Design review of a minibinder against the toxin RelE

The site on RelE, an addiction module toxin from the Parcubacteria group, poses a mixed chemical problem. Hydrophobic side chains from its strands and helices lie among glutamates, arginines and exposed backbone groups. A binder has to cover the nonpolar surface while leaving the polar groups access to water or a hydrogen-bonding partner.

The target sequence is: MYIIKESKKFRKSTRKYLRSGRIERENIESIVRILAIGGKLESKHKDHELKGRLQGVRECHMESDLLLLYQMDEENRTLLLINIGSHSELFK

The starting binder, 93 residues long, is: NDDPPPDSIAGRVMIEVGRQVMEKIMSKKQHEKIFEKSVKSAAKSGDLSTENIGSRVMKAVEKKYPKKFAKLSKSEKGSWKAGNKVLAKKVLQ

Modelled complex:
């Protein structure tokens, strides 16, 4: 299993959306669990690498039009959870 | 201590992945009993670190279920130990 780390932004954003009920905790956890064991997300999540200044960062779709931004560090075997949010919130 | 908070997304996932490995060897009740004993023995040793507790749990399981434990991969043992360390952090809070 990859070591899982959370950015401060990820913690703040997840707390907000979980408290509001916009997304269920199990939806986030099921996706993170697949990534942490080195699994491949189903095509419905549209998982892909970003381009430009965010090269190396990956994006996948969760429920309720929320996106997960994450990064895999293969050298250190680390899954970094960067942030969650709508497209407009993440890419302002 | 670099282990994630037990109630965080990361902490809950690490506990669950570790639990899936543990279920190949024993029941949840059997694991809880071993875990409690290992916490008590760590306390008597004067070292309540999550690393020491995790080590004691893994050693106790290896001693009690040596054949099943030996069949686990290196990755599975690592995942289980990581989950036990987060559980130890939860118990020590």

All structures here are modeled, so every effect on binding is a prediction rather than a measurement.

The binder's first helix supplies most of the starting interface. Its Ile9 lies against target Phe10, Ile28, Glu29 and Val32, and its Val13 against target Ile4, Glu29, Val32 and Arg33. The backbone of binder Ile9 and Ala10 hydrogen-bonds to target Glu6, while the binder's fifth helix reaches target Met1. Each mutant is made from the current lead, initially this starting design, and compared with it.

Arg12→His with Ala82→Tyr may render the binder far less potent than the current lead, according to the prediction. Binder Arg12 forms a salt bridge with target Glu29 beside the like-charged target Arg25, and binder Ala82, in the fifth helix, only grazes target Met1. The mutant cannot be placed reliably on the target, so there are no new contacts to read, and neither swap can be blamed alone.

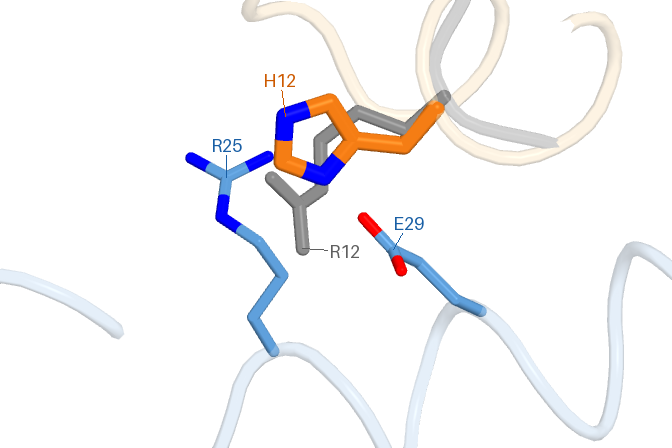
Arg12→His beside target Arg25 and Glu29, with the old side chain gray, the new one orange and target residues blue. Dashes in these pictures mark polar contacts in a single prediction; some don't hold up in repeat predictions, and the text doesn't count them.

The Ala10→Arg and Glu16→Met mutant is dropped, with far worse predicted binding. Binder Ala10 sits against target Ile4 and Glu6, whereas binder Glu16 only skims target Arg33. No dependable bound structure emerges. A long arginine may not fit where a methyl group meets the target's strand, although the pair does not isolate that effect.

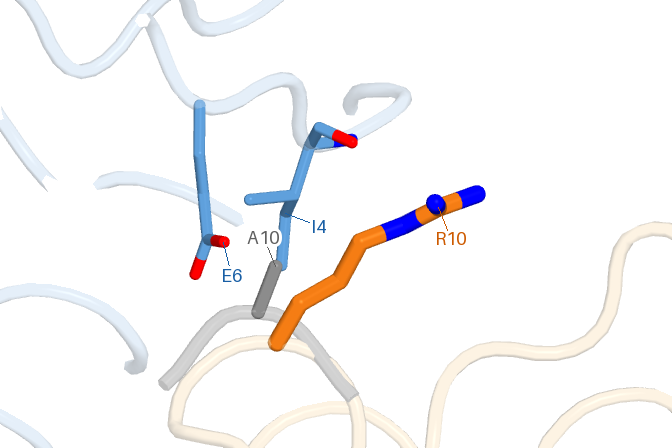
Ala10→Arg with target Ile4 and Glu6.

In silico, Ile9→Leu with Arg12→Lys should lower affinity sharply. Both swaps are chemically conservative, yet the model finds no convincing way to seat the binder. Leucine branches differently and may fit poorly among target Phe10, Ile28 and Val32, while lysine offers target Glu29 a different reach and geometry. Either or both could be responsible.

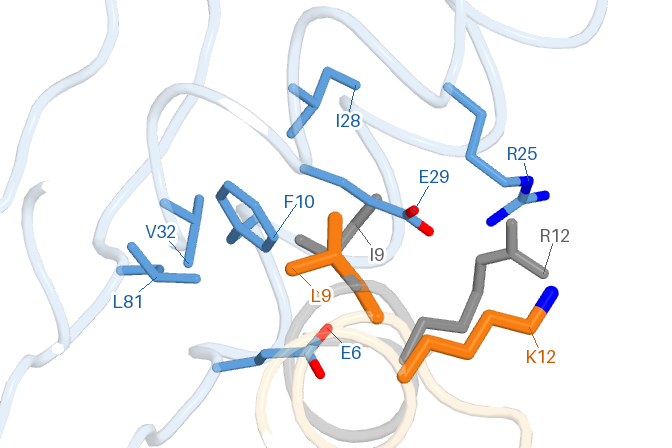
Ile9→Leu and Arg12→Lys with target Glu6, Phe10, Arg25, Ile28, Glu29, Val32 and Leu81.

With Met14→Phe, the binder is expected to bind less readily. Binder Met14, in the first helix, rests on target Met1 and Ile4. The ring keeps both and adds target Ile3, and binder Ile9 gains target Thr14, but binder Ser79 loses its hydrogen bond to the backbone of target Met1. The rigid ring may shift the binder despite the added contact.

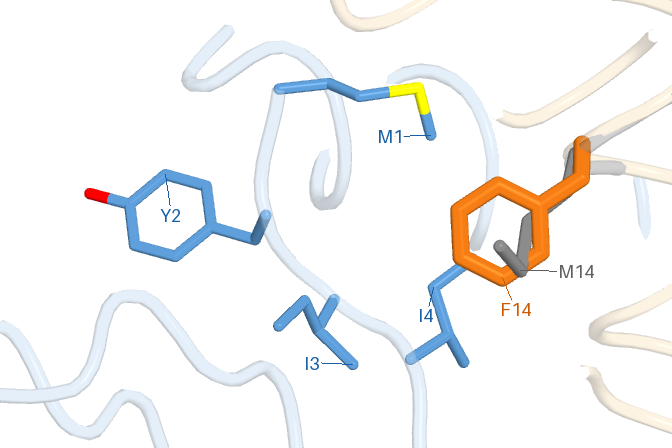
Met14→Phe with target Met1, Tyr2, Ile3 and Ile4.

Predicted binding after Met14→Ile is on par with that of the current lead. Isoleucine keeps the contact with target Met1 and gives up target Ile4, which suggests that methionine's nonpolar contact with that strand residue is worth little.

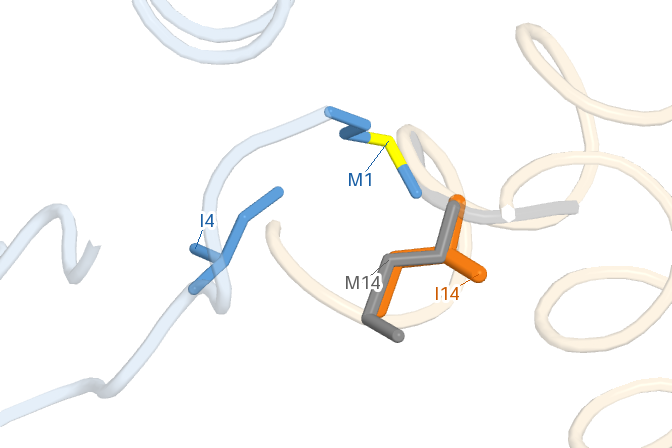
Met14→Ile with target Met1 and Ile4.

Ser79→Gly has essentially no effect on modeled binding. Binder Ser79, in the fifth helix, leans on target Met1 and hydrogen-bonds to its backbone, while glycine hardly reaches it. Binder Val17 also loses touch with target Arg33. The hydrogen bond appears dispensable, so its loss alone is unlikely to explain the Met14→Phe result.

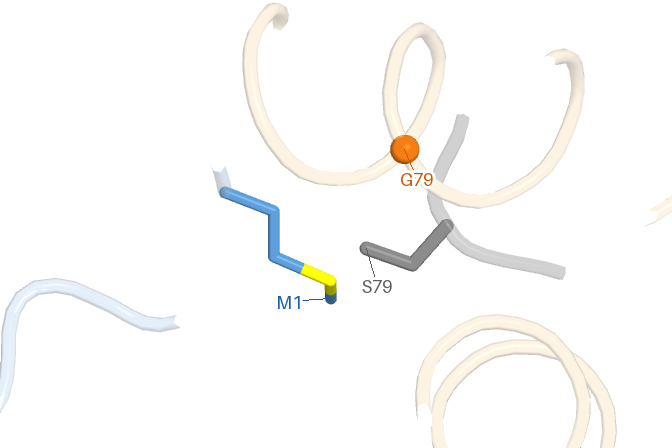
Ser79→Gly with target Met1.

Ile9→Val with Met14→Tyr is predicted to leave the binder about as potent as the current lead. Valine retains target Phe10, Ile28 and Val32 and the backbone bond to target Glu6, but loses target Glu29. Tyrosine keeps methionine's contacts and adds a hydrogen bond to the backbone of target Ile4, while binder Ser79 stops resting on target Met1. The swaps could each be neutral, or they could cancel.

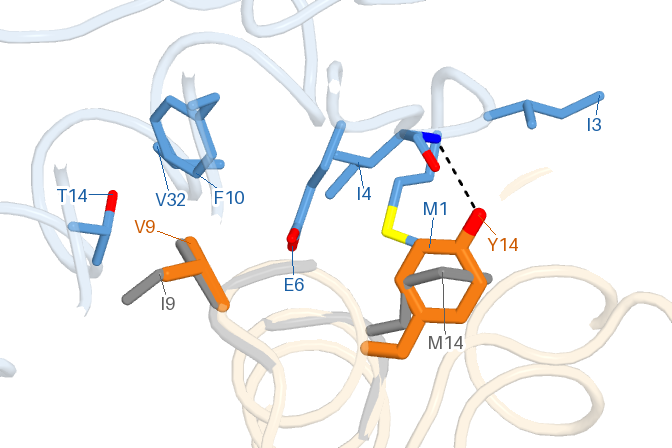
Ile9→Val and Met14→Tyr with target Met1, Ile3, Ile4, Glu6, Phe10, Thr14 and Val32.

The Met14→Arg mutant is set aside, as its computed binding is far worse. Arginine touches target Met1 but no longer target Ile4, and binder Ser79 loses its hold on target Met1, though binder Ile9 gains target Thr14. Similar losses are tolerated in other mutants, so the likelier cost is a charge placed beside nonpolar target side chains.

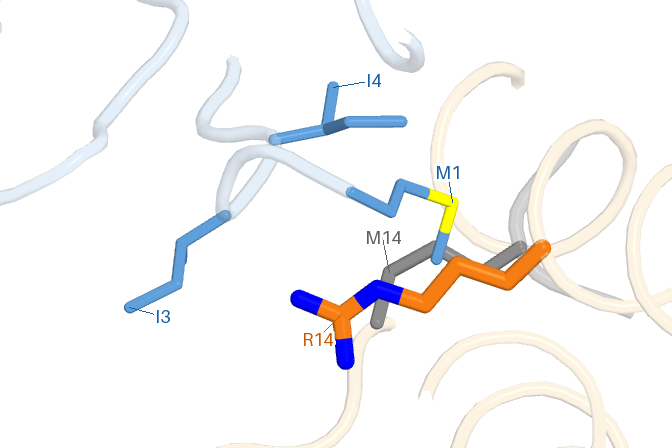
Met14→Arg with target Met1, Ile3 and Ile4.

In silico, Val13→Tyr should lower affinity severely. Binder Val13 sits between target Ile4 on the strand and target Glu29, Val32 and Arg33 on the helix. The mutant has no trustworthy placement, probably because a space suited to valine cannot hold a large aromatic ring.

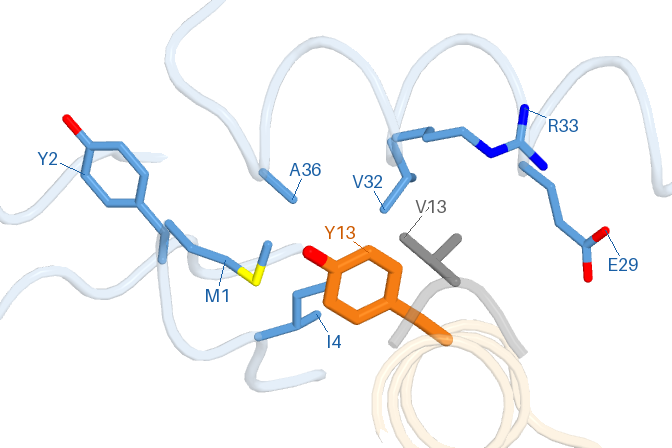
Val13→Tyr with target Met1, Tyr2, Ile4, Glu29, Val32, Arg33 and Ala36.

Carrying Val17→Ala, the binder is expected to bind much as before. Binder Val17, one helical turn beyond Val13, contacts target Met1, Arg33 and Ile37. Alanine retains only the first of these, and binder Ser79 loses its hydrogen bond to that residue. Valine's contacts with the target helix seem to contribute little.

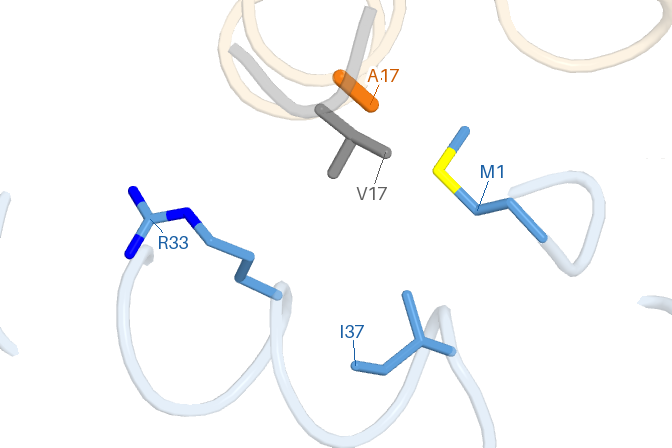
Val17→Ala with target Met1, Arg33 and Ile37.

Modeled binding after Arg12→Ala is level with that of the current lead. The salt bridge to target Glu29 disappears, but so does the positive charge next to target Arg25. That arginine now hydrogen-bonds to the backbone of binder Asp7 and Ser8 and touches binder Ile9. These gains plausibly balance the loss.

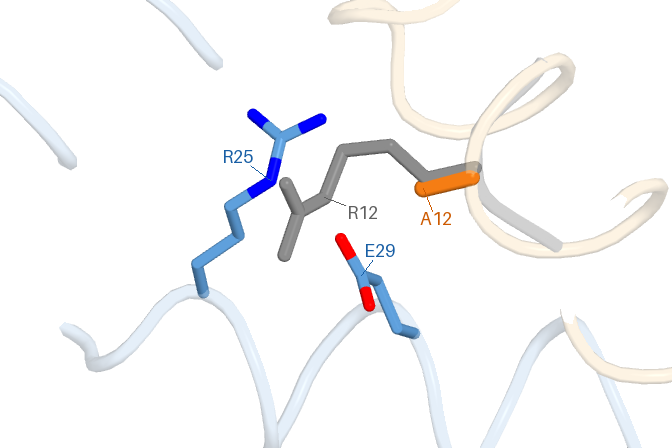
Arg12→Ala with target Arg25 and Glu29.

Glu16→Ser has no appreciable effect on predicted binding. Serine hydrogen-bonds to target Arg33, which the glutamate only brushes, and binder Ile9 picks up target Arg25. The new bond may earn little because it replaces bonds that both partners could make with water.

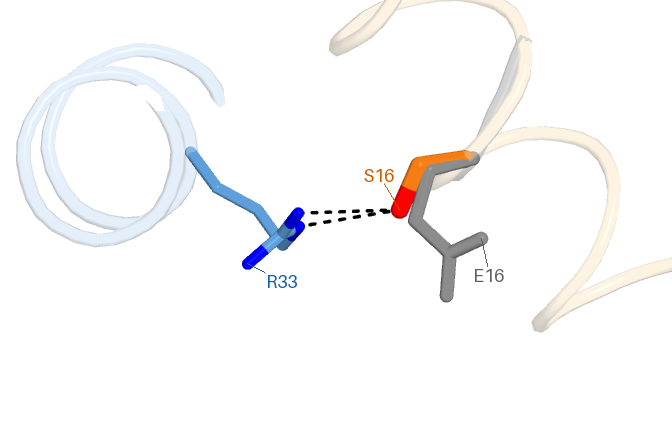
Glu16→Ser with target Arg33.

Ile9→Asp is predicted to render the binder far less potent than the current lead. Isoleucine covers the hydrophobic patch of target Phe10, Ile28 and Val32, and with aspartate no credible complex emerges. A carboxylate there would presumably have to shed its water while facing the negative charge of target Glu29.

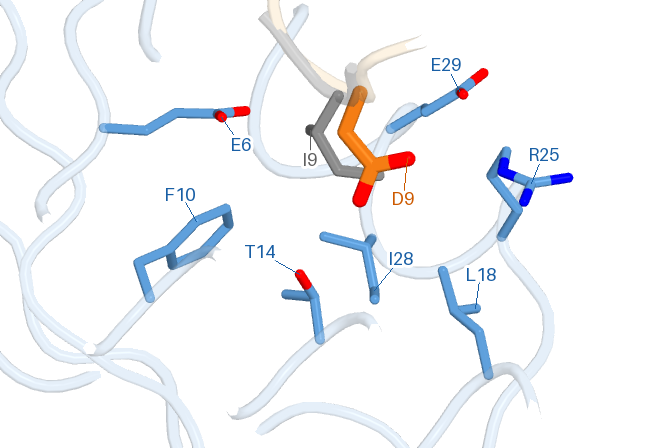
Ile9→Asp laid onto the current lead's pose, with target Glu6, Phe10, Thr14, Leu18, Arg25, Ile28 and Glu29.

The Arg12→Ser mutant shows no real gain or loss in computed binding. Serine trades the salt bridge with target Glu29 for a hydrogen bond to target Arg25, which again engages binder Asp7, Ser8 and Ile9. As with alanine, accommodating the target's arginine seems about as useful as pairing with its glutamate. The starting design is still the current lead.

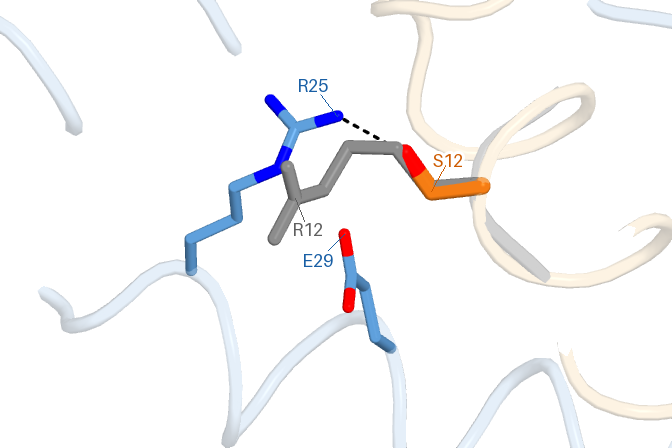
Arg12→Ser with target Arg25 and Glu29.

In silico, Val17→Leu with Ser79→Ala should raise affinity, and this mutant becomes the current lead. Leucine meets the same target residues as valine, namely Met1, Arg33 and Ile37. Alanine stays against target Met1 without serine's hydrogen bond, and binder Met14 loses contact with that residue. The longer leucine may fill the space better, but the contacts do not explain the gain, and the credit belongs to the pair.

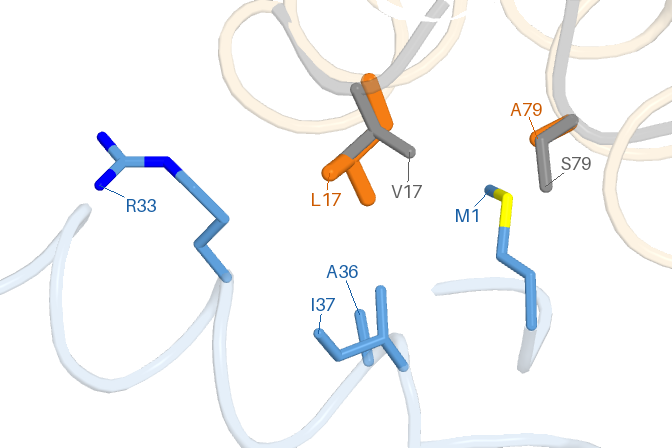
Val17→Leu and Ser79→Ala with target Met1, Arg33, Ala36 and Ile37.

With Ala10→Gly added, the binder is expected to bind more readily, and the swap is carried forward. Glycine gives up the methyl group's contacts with target Ile4 and Glu6 but keeps the backbone hydrogen bond to the latter. Target Glu6 gains a contact with binder Pro4 and a hydrogen bond with binder Ser8, losing the one with binder Ile9. Farther along, binder Val21 reaches target Met1 and binder Leu17 leaves target Arg33. Removing the methyl may let the helix settle closer to the strand, consistent with the poor result for the pair containing Ala10→Arg.

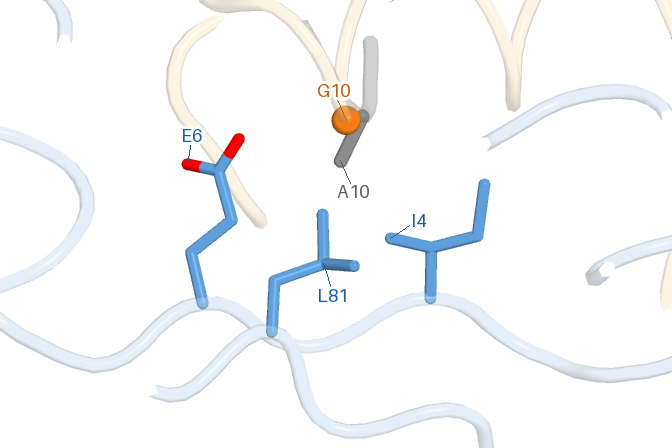
Ala10→Gly with target Ile4, Glu6 and Leu81.

Predicted binding after Pro5→Tyr is comparable to that of the current lead, so proline stays. In the loop before the binder's first helix, either side chain lies against target Arg11. Binder Asp2 gains a backbone-to-backbone hydrogen bond with target Glu6, and binder Asp3 a salt bridge with target Lys5, while binder Ser75 loses its packing against target Met1. The cost of ordering a flexible chain end may offset the new bonds.

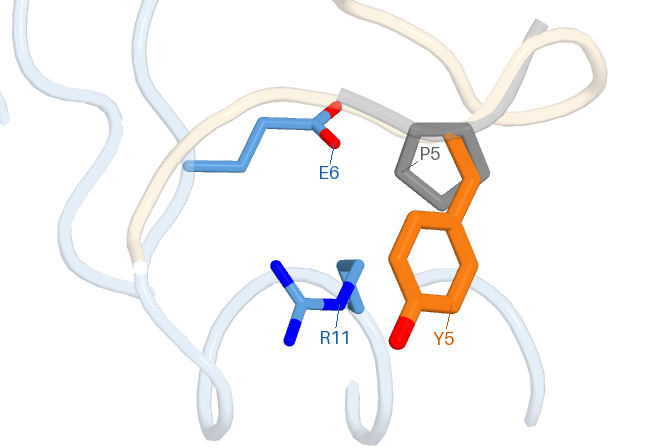
Pro5→Tyr with target Glu6 and Arg11.

Met14→Gln improves modeled binding and joins the current lead. In this background methionine touches target Ile3 and Ile4. Glutamine lets go of the former, stays against the latter and hydrogen-bonds to its backbone. A slender, neutral amide appears to suit this strand edge. Phenylalanine and isoleucine cannot offer that bond, and arginine brings a charge. Tyrosine makes the bond without a net gain, but it is bulkier and comes with another swap in an earlier background.

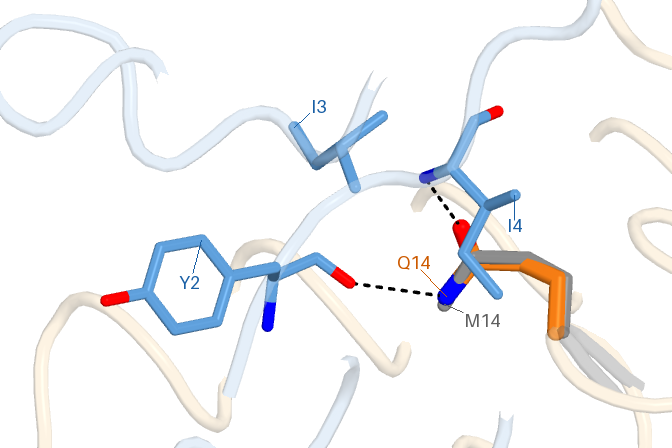
Met14→Gln with target Tyr2, Ile3 and Ile4.

Ser75→Gly is predicted to leave the binder about equally potent, and it is not kept. Binder Ser75, in the fifth helix, rests on target Met1 and hydrogen-bonds to its backbone, whereas glycine makes only glancing contact with target Met1 and Arg77. As at binder position 79, a bond to the target's first residue seems to add little.

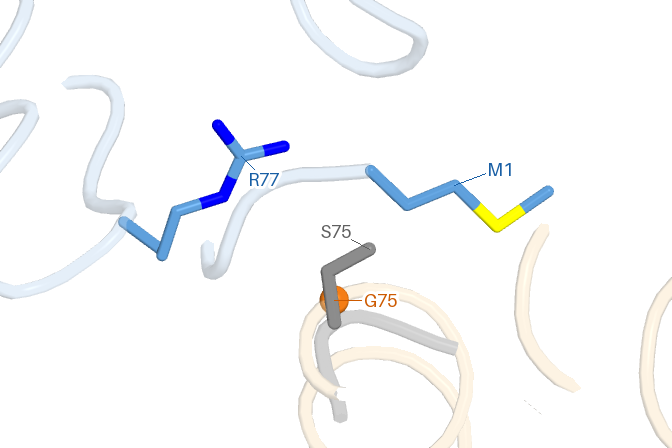
Ser75→Gly with target Met1 and Arg77.

The best design overall carries Ala10→Gly, Met14→Gln, Val17→Leu and Ser79→Ala. Its predicted binding is far better than that of the starting design, and its interface is modeled with confidence.

Its sequence is: NDDPPPDSIGGRVQIELGRQVMEKIMSKKQHEKIFEKSVKSAAKSGDLSTENIGSRVMKAVEKKYPKKFAKLSKSEKGAWKAGNKVLAKKVLQ

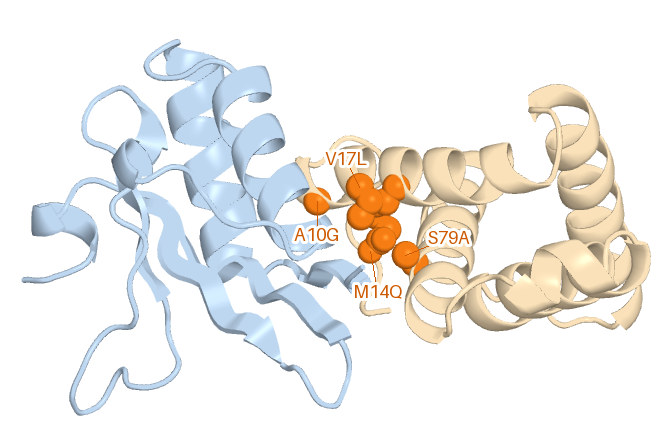
The whole final complex, with the target pale blue, the binder pale orange and the side chains that differ from the start as orange spheres.

The predictions favor an interface carried by positions 9, 10, 13, 14 and 17 of the binder's first helix. Position 9 calls for a branched hydrophobic residue against target Phe10, Ile28 and Val32, with isoleucine best supported and valine tolerated in one pair. Position 10 does best with glycine, its backbone bonded to target Glu6, and position 13 suits a compact valine between strand and helix. At position 14 the preference is glutamine, bonded to the backbone of target Ile4. Leucine at 17, which ends up against target Ala36 and Ile37, is favored together with alanine at 79.

The models are more permissive about the salt bridge from binder position 12, the side chains tried at 5 and 16, and the serine hydrogen bonds to target Met1. They argue against aspartate at binder position 9, a bulky tyrosine at 13, and arginine or phenylalanine at 14. They also disfavor Arg12→His with Ala82→Tyr, Ala10→Arg with Glu16→Met, and Ile9→Leu with Arg12→Lys, although the share of each swap in those pairs is unresolved.